# Reshaping a nanobody against a DeoR-type regulator

An arginine sits on a helix of our target, a putative DeoR-type transcriptional regulator from Pseudomonadota. Its long side chain offers both a carbon stem to lean on and a charged tip for hydrogen bonds, and nearby lie an isoleucine and several glutamates.

Target sequence: MLASQRKQQILQILTEEKQVMSGELSQRFNVSEDSIRRDLRELAAEGKLQRVHGGALPVSAAIAPIETRKACRSPPSRRSPAPPPP

Starting nanobody: QVQLQESGGGLVQPGGSLRLSCAASGRTDGVYAMGWFRQAPGKGREFVASIKWLSGRTDYTDSVKGRFTISRDNAKNTMYLQMNNLKPEDTATYYCARSDRIIPTLREEDVDHWGQGTQVTVSS

Backbone model:
């Protein structure tokens, strides 16, 4: 499967599931997690998704399209263990 | 090559419980959704439940909501159907189903791989 086809499927899955996790995508596509992380970086650079720890989320109007908005909020330790709940 | 193997069917009294399992082997990558369909004698095959393999999101036909629970174990490539409060109308052959297509709902026409079926009979 071409990387461009894989990236298209990642976006389709994200539309249906509202999030994607790198480990599950690696298993689905039978490629390394590094390959998936590279795909996610490229899609994020194109503004098509938002990277988070371990995966990606859909772009939202409050957050995404926005090189211009990022500075107003600090969404730092988003889903990672940092504020941690336990 | 994908192989699906059901187990856990049998004869049970009304009000009883069974747990079905579907173990997937062969090519395990590419799965998007799995689910259960059933076919009673003289009827067409009908959707029972599905689970999105990546997210764990589930869907059920109305007649089983609150009684059946679908789940998955990604590490074992196994899907389960816990069937509680079984009724005579649940009597059917239950088929494991897998779709590799990225779809909002699992329909019979979208199934890429079927298991051979396991019989569930609910009778006194």
């Amino acid at each position: 499967m071409l990387a461009s086809q894989r990236k298209q499927q990642i976006l389709q899955i994200l539309t249906e599931e509202k999030q994607v996790m790198s480990g599950e995508l690696s298993q689905r596509f039978n490629v390394s997690e590094d390959s998936i992380r590279r795909d996610l970086r490229e899609l994020a650079a194109e503004g098509k998704l938002q990277r988070v720890h371990g995966g990606a989320l859909p772009v939202s109007a409050a957050i995404a399209p926005i090189e211009t908005r990022k500075a107003c909020r600090s969404p730092p330790s988003r889903r990672s263990p940092a504020p941690p709940p336990p | 090559q994908v192989q699906l193997q059901e187990s856990g069917g049998g004869l049970v009294q009304p009000g009883g419980s069974l747990r079905l399992s579907c173990a997937a082997s062969g090519r395990t990558d590419g799965v998007y959704a799995m689910g259960w369909f059933r076919q009673a004698p003289g009827k067409g095959r009908e959707f029972v439940a599905s689970i999105k393999w990546l997210s764990g999101r589930t869907d059920y036909t109305d007649s089983v909501k609150g009684r059946f629970t679908i789940s998955r174990d990604n590490a074992k490539n196994t899907m389960y159907l816990q069937m509680n409060n079984l009724k005579p109308e649940d009597t059917a052959t239950y088929y494991c189903a897998r779709s590799d297509r990225i779809i909002p709902t699992l329909r019979e026409e979208d199934v890429d791989h079927w298991g051979q079926g396991t019989q569930v009979t609910v009778s006194s």

That arginine is target R28, which starts out hydrogen bonded to the backbone of the nanobody's CDR1 and CDR3 loops, while CDR2 reaches target E17. Each round makes substitutions in the parent sequence, meaning the best design so far. Every structure and outcome here reflects how a prediction model sees the interface, and none comes from a lab measurement.

## Round 1: S55→D and I102→Y

Binder S55, in CDR2, hydrogen bonds to target E17, while I102, in CDR3, rests against target Q9, Q12 and I13. Predicted affinity is far lower. No reliable pose emerges, but aspartate may repel the target's glutamate, and tyrosine may crowd its helix.

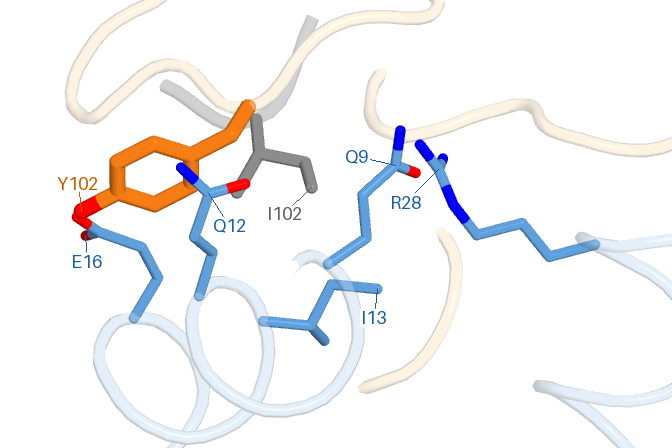
I102→Y laid onto the parent's pose, with the old side chain gray, the new one orange, and target Q9, Q12, I13, E16 and R28 blue. Only one of the repeated predictions is pictured each time, with dashes for its possible hydrogen bonds; the text goes by what most predictions agree on, which may be fewer bonds.

## Round 2: Y32→F, R57→Q and P104→Y

In CDR1, Y32 touches target I13 and hydrogen bonds to E17. Binder R57 forms a salt bridge with that glutamate, and binder P104 meets target E16. The variant comes out far behind in the prediction, with no dependable placement. Removing both a hydroxyl and a positive charge plausibly leaves target E17 short of partners.

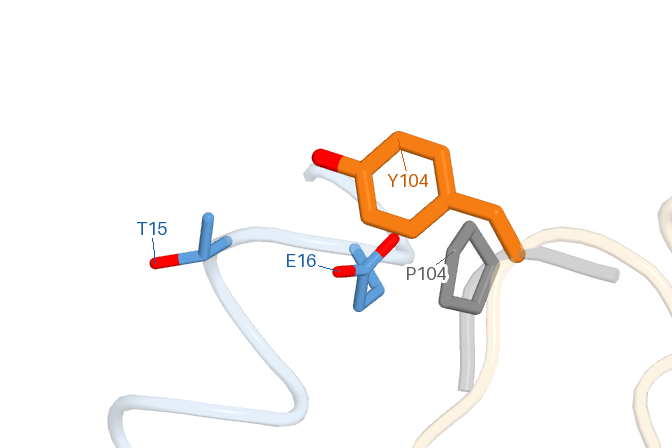
P104→Y overlaid on the parent's pose, beside target T15 and E16.

## Round 3: Y32→N, I103→A and T105→R

Binder Y32 lies against target I13 and E17, whereas I103 and T105, in CDR3, have no consistent partner. The combination is predicted to be very damaging. The model cannot place it with confidence, perhaps because asparagine is too small to cover the surface under the ring.

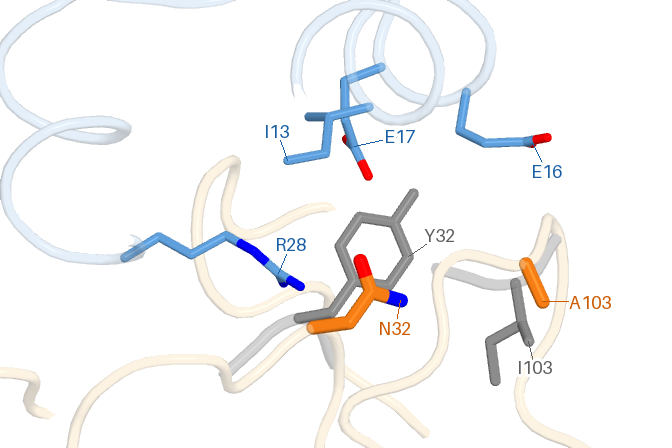
Y32→N and I103→A with target I13, E16, E17 and R28.

## Round 4: G30→L, Y32→H and I102→N

Binder G30 hydrogen bonds to target R28 through its backbone, and binder Y32 and I102 both touch target I13. The modelled interaction gets much weaker. The pose is uncertain, though polar histidine and asparagine would be expected to suit that isoleucine poorly.

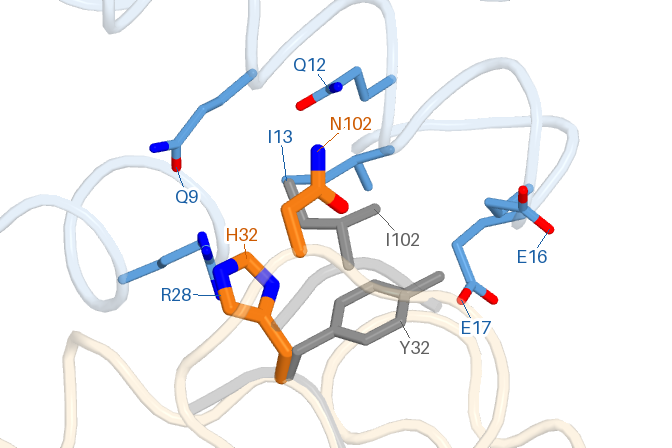
I102→N and Y32→H on the parent's pose, with target Q9, Q12, I13, E16, E17 and R28.

## Round 5: D29→F, Y32→W and D110→N

In CDR1, D29 touches target N30, and Y32 meets target I13 and E17. D110, in CDR3, makes no lasting contact. Predicted affinity is higher, and this becomes the parent sequence.

Binder W32 spans target I13, E16 and E17, giving up tyrosine's hydrogen bond. Binder F29 still touches target N30, binder N110 stays unengaged, and binder K52 stops packing against target E17. The broader tryptophan ring may repay the lost contacts, although its contribution is not isolated.

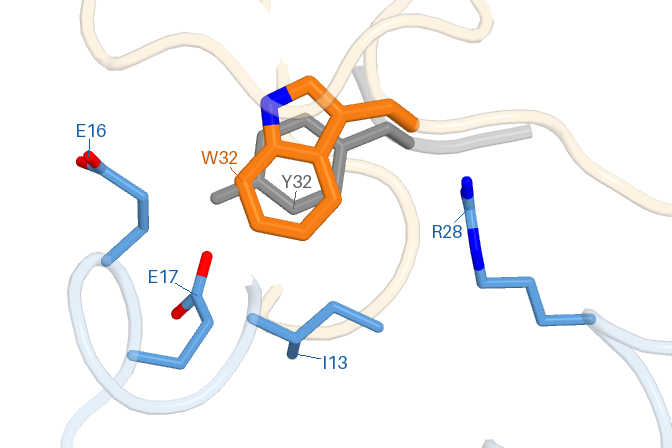
Y32→W with target I13, E16, E17 and R28.

## Round 6: V31→Y and P104→Y

The backbone of binder V31 hydrogen bonds to target R28, and binder P104 leans on target E16. In the prediction, this pair falls far behind. No convincing complex forms, possibly because a bulky ring at either position disturbs its loop.

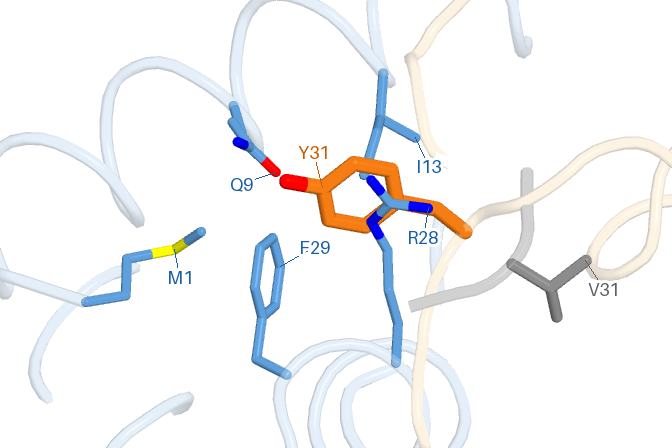
V31→Y on the parent's pose, with target M1, Q9, I13, R28 and F29.

## Round 7: V31→E and L54→Y

Binder V31 holds target R28 through a backbone hydrogen bond, while L54, in CDR2, sits against target I13 and E24. Predicted affinity drops sharply. With no settled pose, the cause is open: tyrosine may not fit leucine's space, and glutamate brings negative charge to an already acidic site.

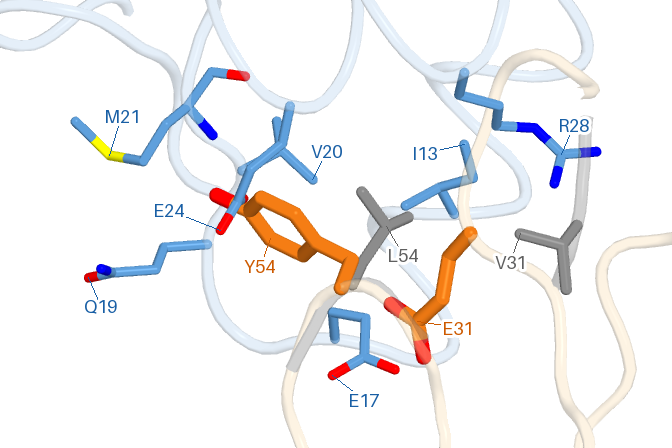
L54→Y and V31→E on the parent's pose, with target I13, E17, Q19, V20, M21, E24 and R28.

## Round 8: F29→Y and W32→H

Binder F29 contacts target N30, and binder W32 covers target I13, E16 and E17. The modelled interaction gets weaker. The tyrosine keeps its predecessor's contact, but the histidine only grazes target E17 and R28. Binder K52 gains a salt bridge to target E17, apparently too little to replace the large ring.

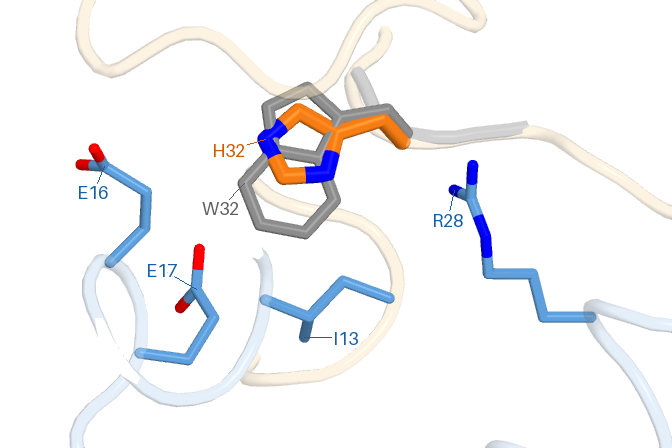
W32→H with target I13, E16, E17 and R28.

## Round 9: F29→D and W32→L

Binder F29, beside target N30, returns to aspartate, and leucine replaces the tryptophan over target I13, E16 and E17. Together they are predicted to be highly damaging. The nanobody finds no clear position, which suggests that hydrophobicity alone may not replace a broad, flat ring.

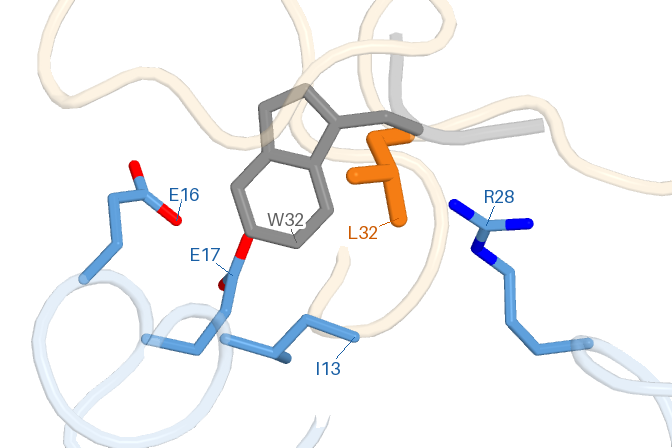
W32→L with target I13, E16, E17 and R28.

## Round 10: V31→E, S55→R and I103→H

Binder V31 and S55 hydrogen bond to target R28 and E17 respectively, and binder I103 brushes target E16. Predicted affinity is much lower, and the pose is unresolved. Arginine looks complementary to the target's glutamates, so its shape or the accompanying substitutions may be responsible.

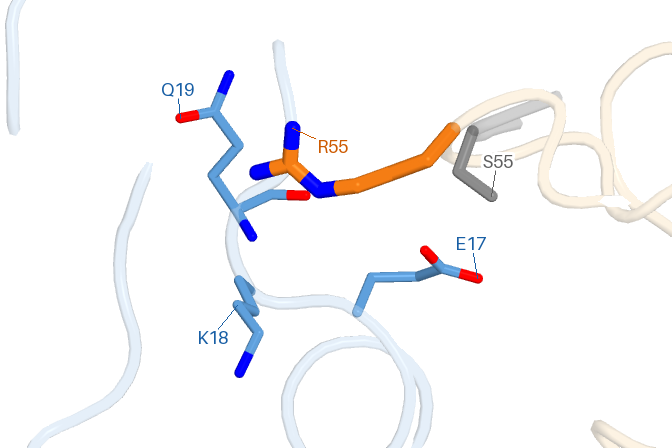
S55→R on the parent's pose, with target E17, K18 and Q19.

## Round 11: F29→Y, I103→L and P104→V

Binder F29 meets target N30. In CDR3, P104 rests on target E16, which binder I103 only skims. These substitutions come out far behind in the prediction. There are no trustworthy contacts to explain why, though losing proline's rigid ring could loosen the loop.

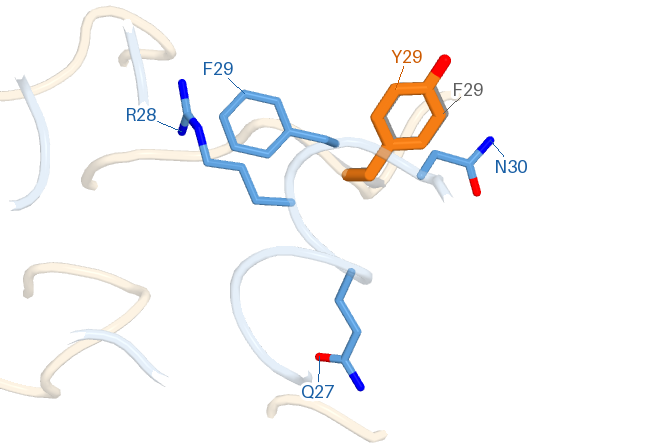
Binder F29→Y on the parent's pose, with target Q27, R28, F29 and N30.

## Round 12: G30→Y and S55→K

Binder G30 hydrogen bonds through its backbone to target R28, and binder S55 hydrogen bonds to target E17. The modelled interaction gets stronger, so both substitutions enter the parent sequence.

Binder Y30 keeps the backbone bonds and adds contact with target M1 and F29. Binder K55 lies along target E17 and E24, forming a salt bridge with E24 and a hydrogen bond to the target's Q19 backbone. Meanwhile binder L54 loses target I13. Lysine's reach and charge seem suited to this acidic patch, but either substitution could supply the gain.

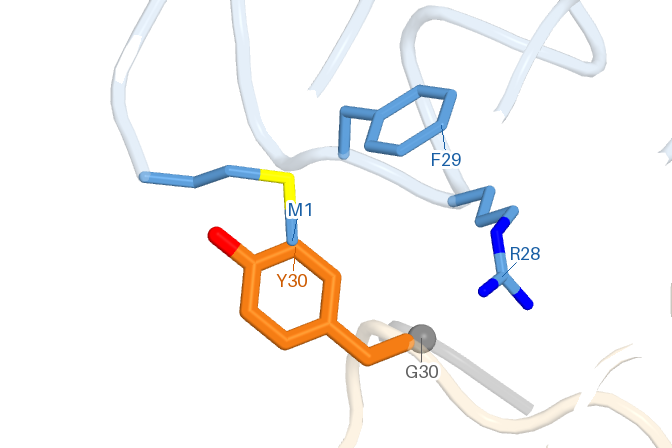
G30→Y with target M1, R28 and F29.

## Round 13: Y30→G, L54→I and S99→T

Binder Y30 touches target M1 and F29 and bonds to R28. Binder L54 now rests only on target E24, and S99, in CDR3, has no regular partner. The set is predicted to be advantageous and is carried forward.

Glycine retains the backbone bonds, binder I54 reaches target I13, E24 and R28, and binder T99 makes no steady contact. Isoleucine's branching may fill this space better, and the tyrosine appears dispensable in this combination.

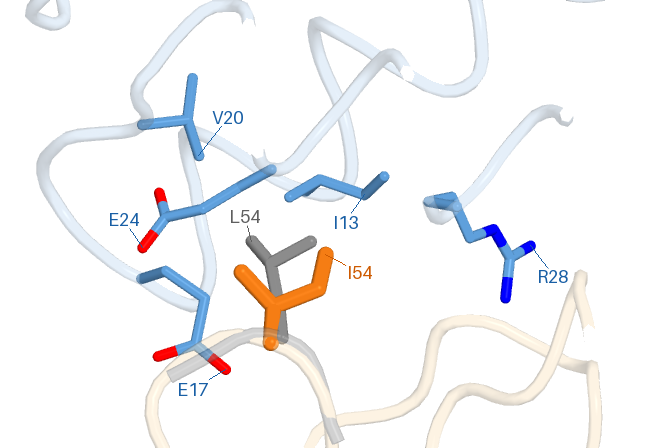
L54→I with target I13, E17, V20, E24 and R28.

## Round 14: I54→L, K55→E and I103→P

Binder I54 nestles among target I13, E24 and R28, binder K55 pairs with target E24, and binder I103 grazes target E16. Predicted affinity falls steeply, leaving no credible pose. Reversing the charge beside the target's glutamates is a likely cause, though proline could also distort CDR3.

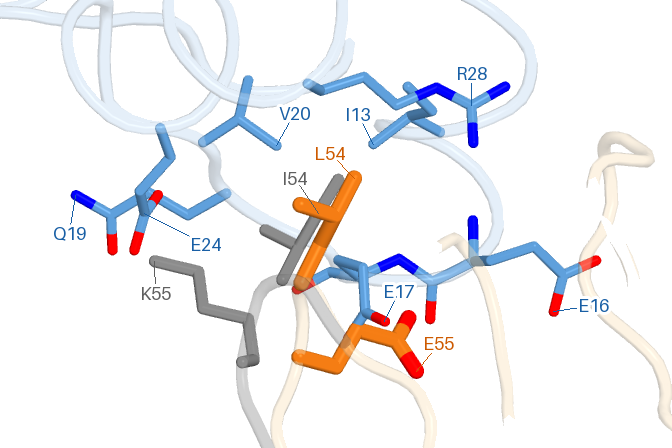
I54→L and K55→E on the parent's pose, with target I13, E16, E17, Q19, V20, E24 and R28.

## Round 15: F29→D and W32→N

Binder F29 touches target N30, while binder W32 spreads across target I13, E16 and E17. The modelled interaction becomes far weaker. Aspartate still meets target N30, but the new asparagine holds no steady contact, and binder D100 loses its backbone bond to target R28. Binder K52 gains a salt bridge to target E17, which again seems a poor trade for tryptophan.

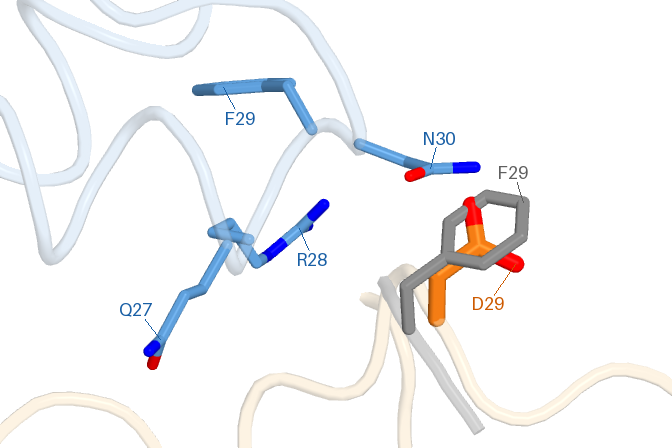
Binder F29→D with target Q27, R28, F29 and N30.

## Round 16: W32→I and K55→S

Binder W32 and K55 both lie against target E17, and the lysine also pairs with target E24. Replacing them is predicted to be severely damaging. No firm pose results, and the shorter side chains probably sacrifice both the ring's coverage and the salt bridge.

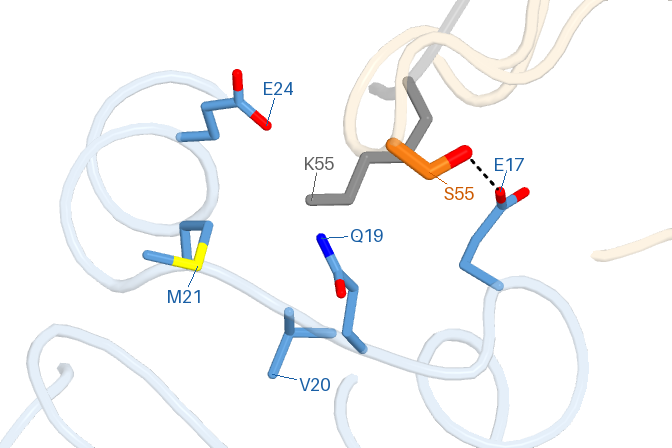
K55→S with target E17, Q19, V20, M21 and E24.

## Round 17: V31→H, K52→H and K55→R

Binder V31 bonds to target R28, binder K52 just reaches target E17, and binder K55 bridges to target E24. The prediction puts this variant far behind, without a well-defined complex. Keeping a positive charge at position 55 is evidently not enough here, though either histidine could be at fault.

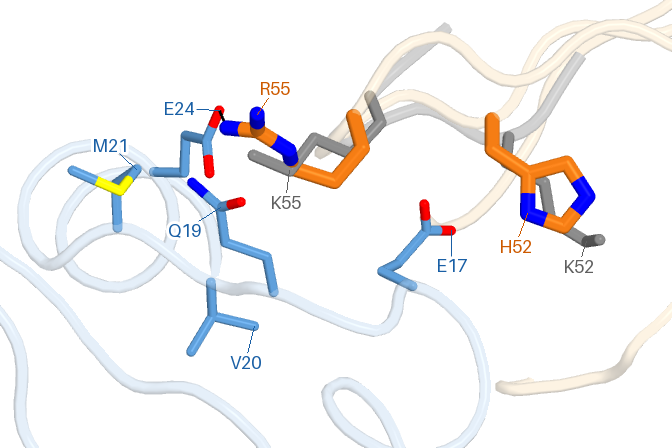
K55→R and K52→H with target E17, Q19, V20, M21 and E24.

## Round 18: G30→N and P104→Y

Binder G30 hydrogen bonds to target R28, and binder P104 sits on target E16. Predicted affinity is lower. Asparagine keeps only the backbone-to-backbone bond with target R28, while tyrosine still touches target E16. Reduced hydrogen bonding or a less rigid CDR3 could account for the decline.

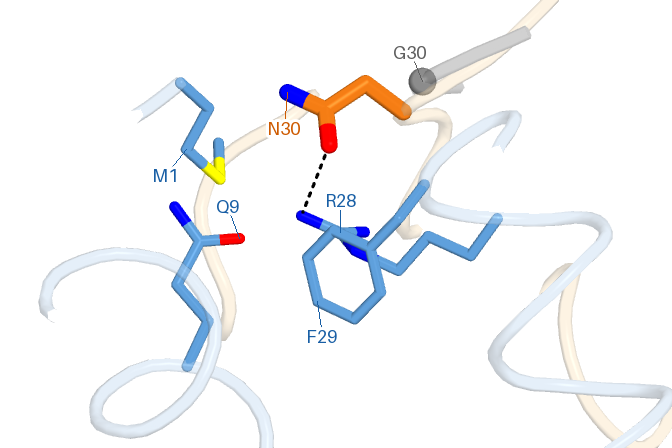
G30→N with target M1, Q9, R28 and F29.

## Round 19: I54→Q and P104→R

Binder I54 contacts target I13, E24 and R28, and binder P104 contacts target E16. The pair comes out behind in the prediction. The new arginine forms a salt bridge with target E16, but glutamine touches only target E24, and binder R57 loses its bond to the target's E16 backbone. Those losses seem to outweigh the added charge pair.

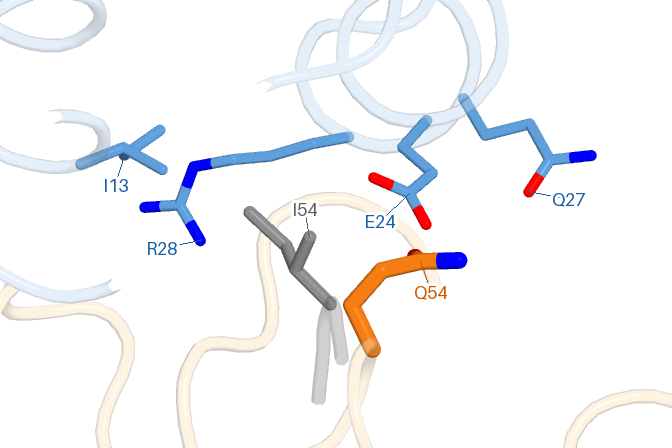
I54→Q with target I13, E24, Q27 and R28.

## The resulting design

The best design is the one from round 13, which differs from the start by D29→F, Y32→W, L54→I, S55→K, S99→T and D110→N. Its predicted affinity is far higher than the starting nanobody's, although the model is only moderately confident in the interface.

Final sequence: QVQLQESGGGLVQPGGSLRLSCAASGRTFGVWAMGWFRQAPGKGREFVASIKWIKGRTDYTDSVKGRFTISRDNAKNTMYLQMNNLKPEDTATYYCARTDRIIPTLREENVDHWGQGTQVTVSS

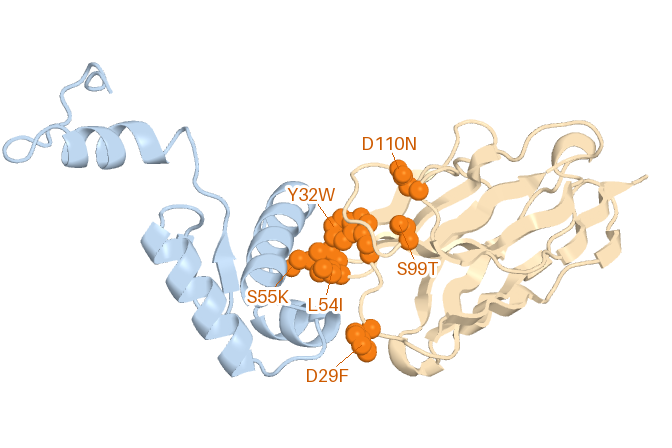
The final complex, with the target pale blue, the binder pale orange, and side chains that differ from the start as orange spheres.

## What this target wants from a binder

The predictions favor nonpolar cover around target I13: a broad tryptophan ring at binder position 32, with isoleucines at 54 and 102. Target R28 is held by the backbone of binder G30, V31 and D100, so loop shape probably matters there. Both glycine and tyrosine at position 30 preserve those bonds.

For the acidic patch, the favored design pairs binder K55 with target E24 and binder R57 with target E17, while a compact proline at 104 rests on target E16. Binder F29 meets target N30, but aspartate and tyrosine make that contact too, so the preference is less clear.

Because substitutions always come in groups, the warnings are inferences. The predictions argue against shrinking the ring at binder position 32, placing an acid at 55, putting polar or bulky side chains at 54 or 102, and replacing V31 or P104. They also disfavor giving up close packing in exchange for an extra salt bridge.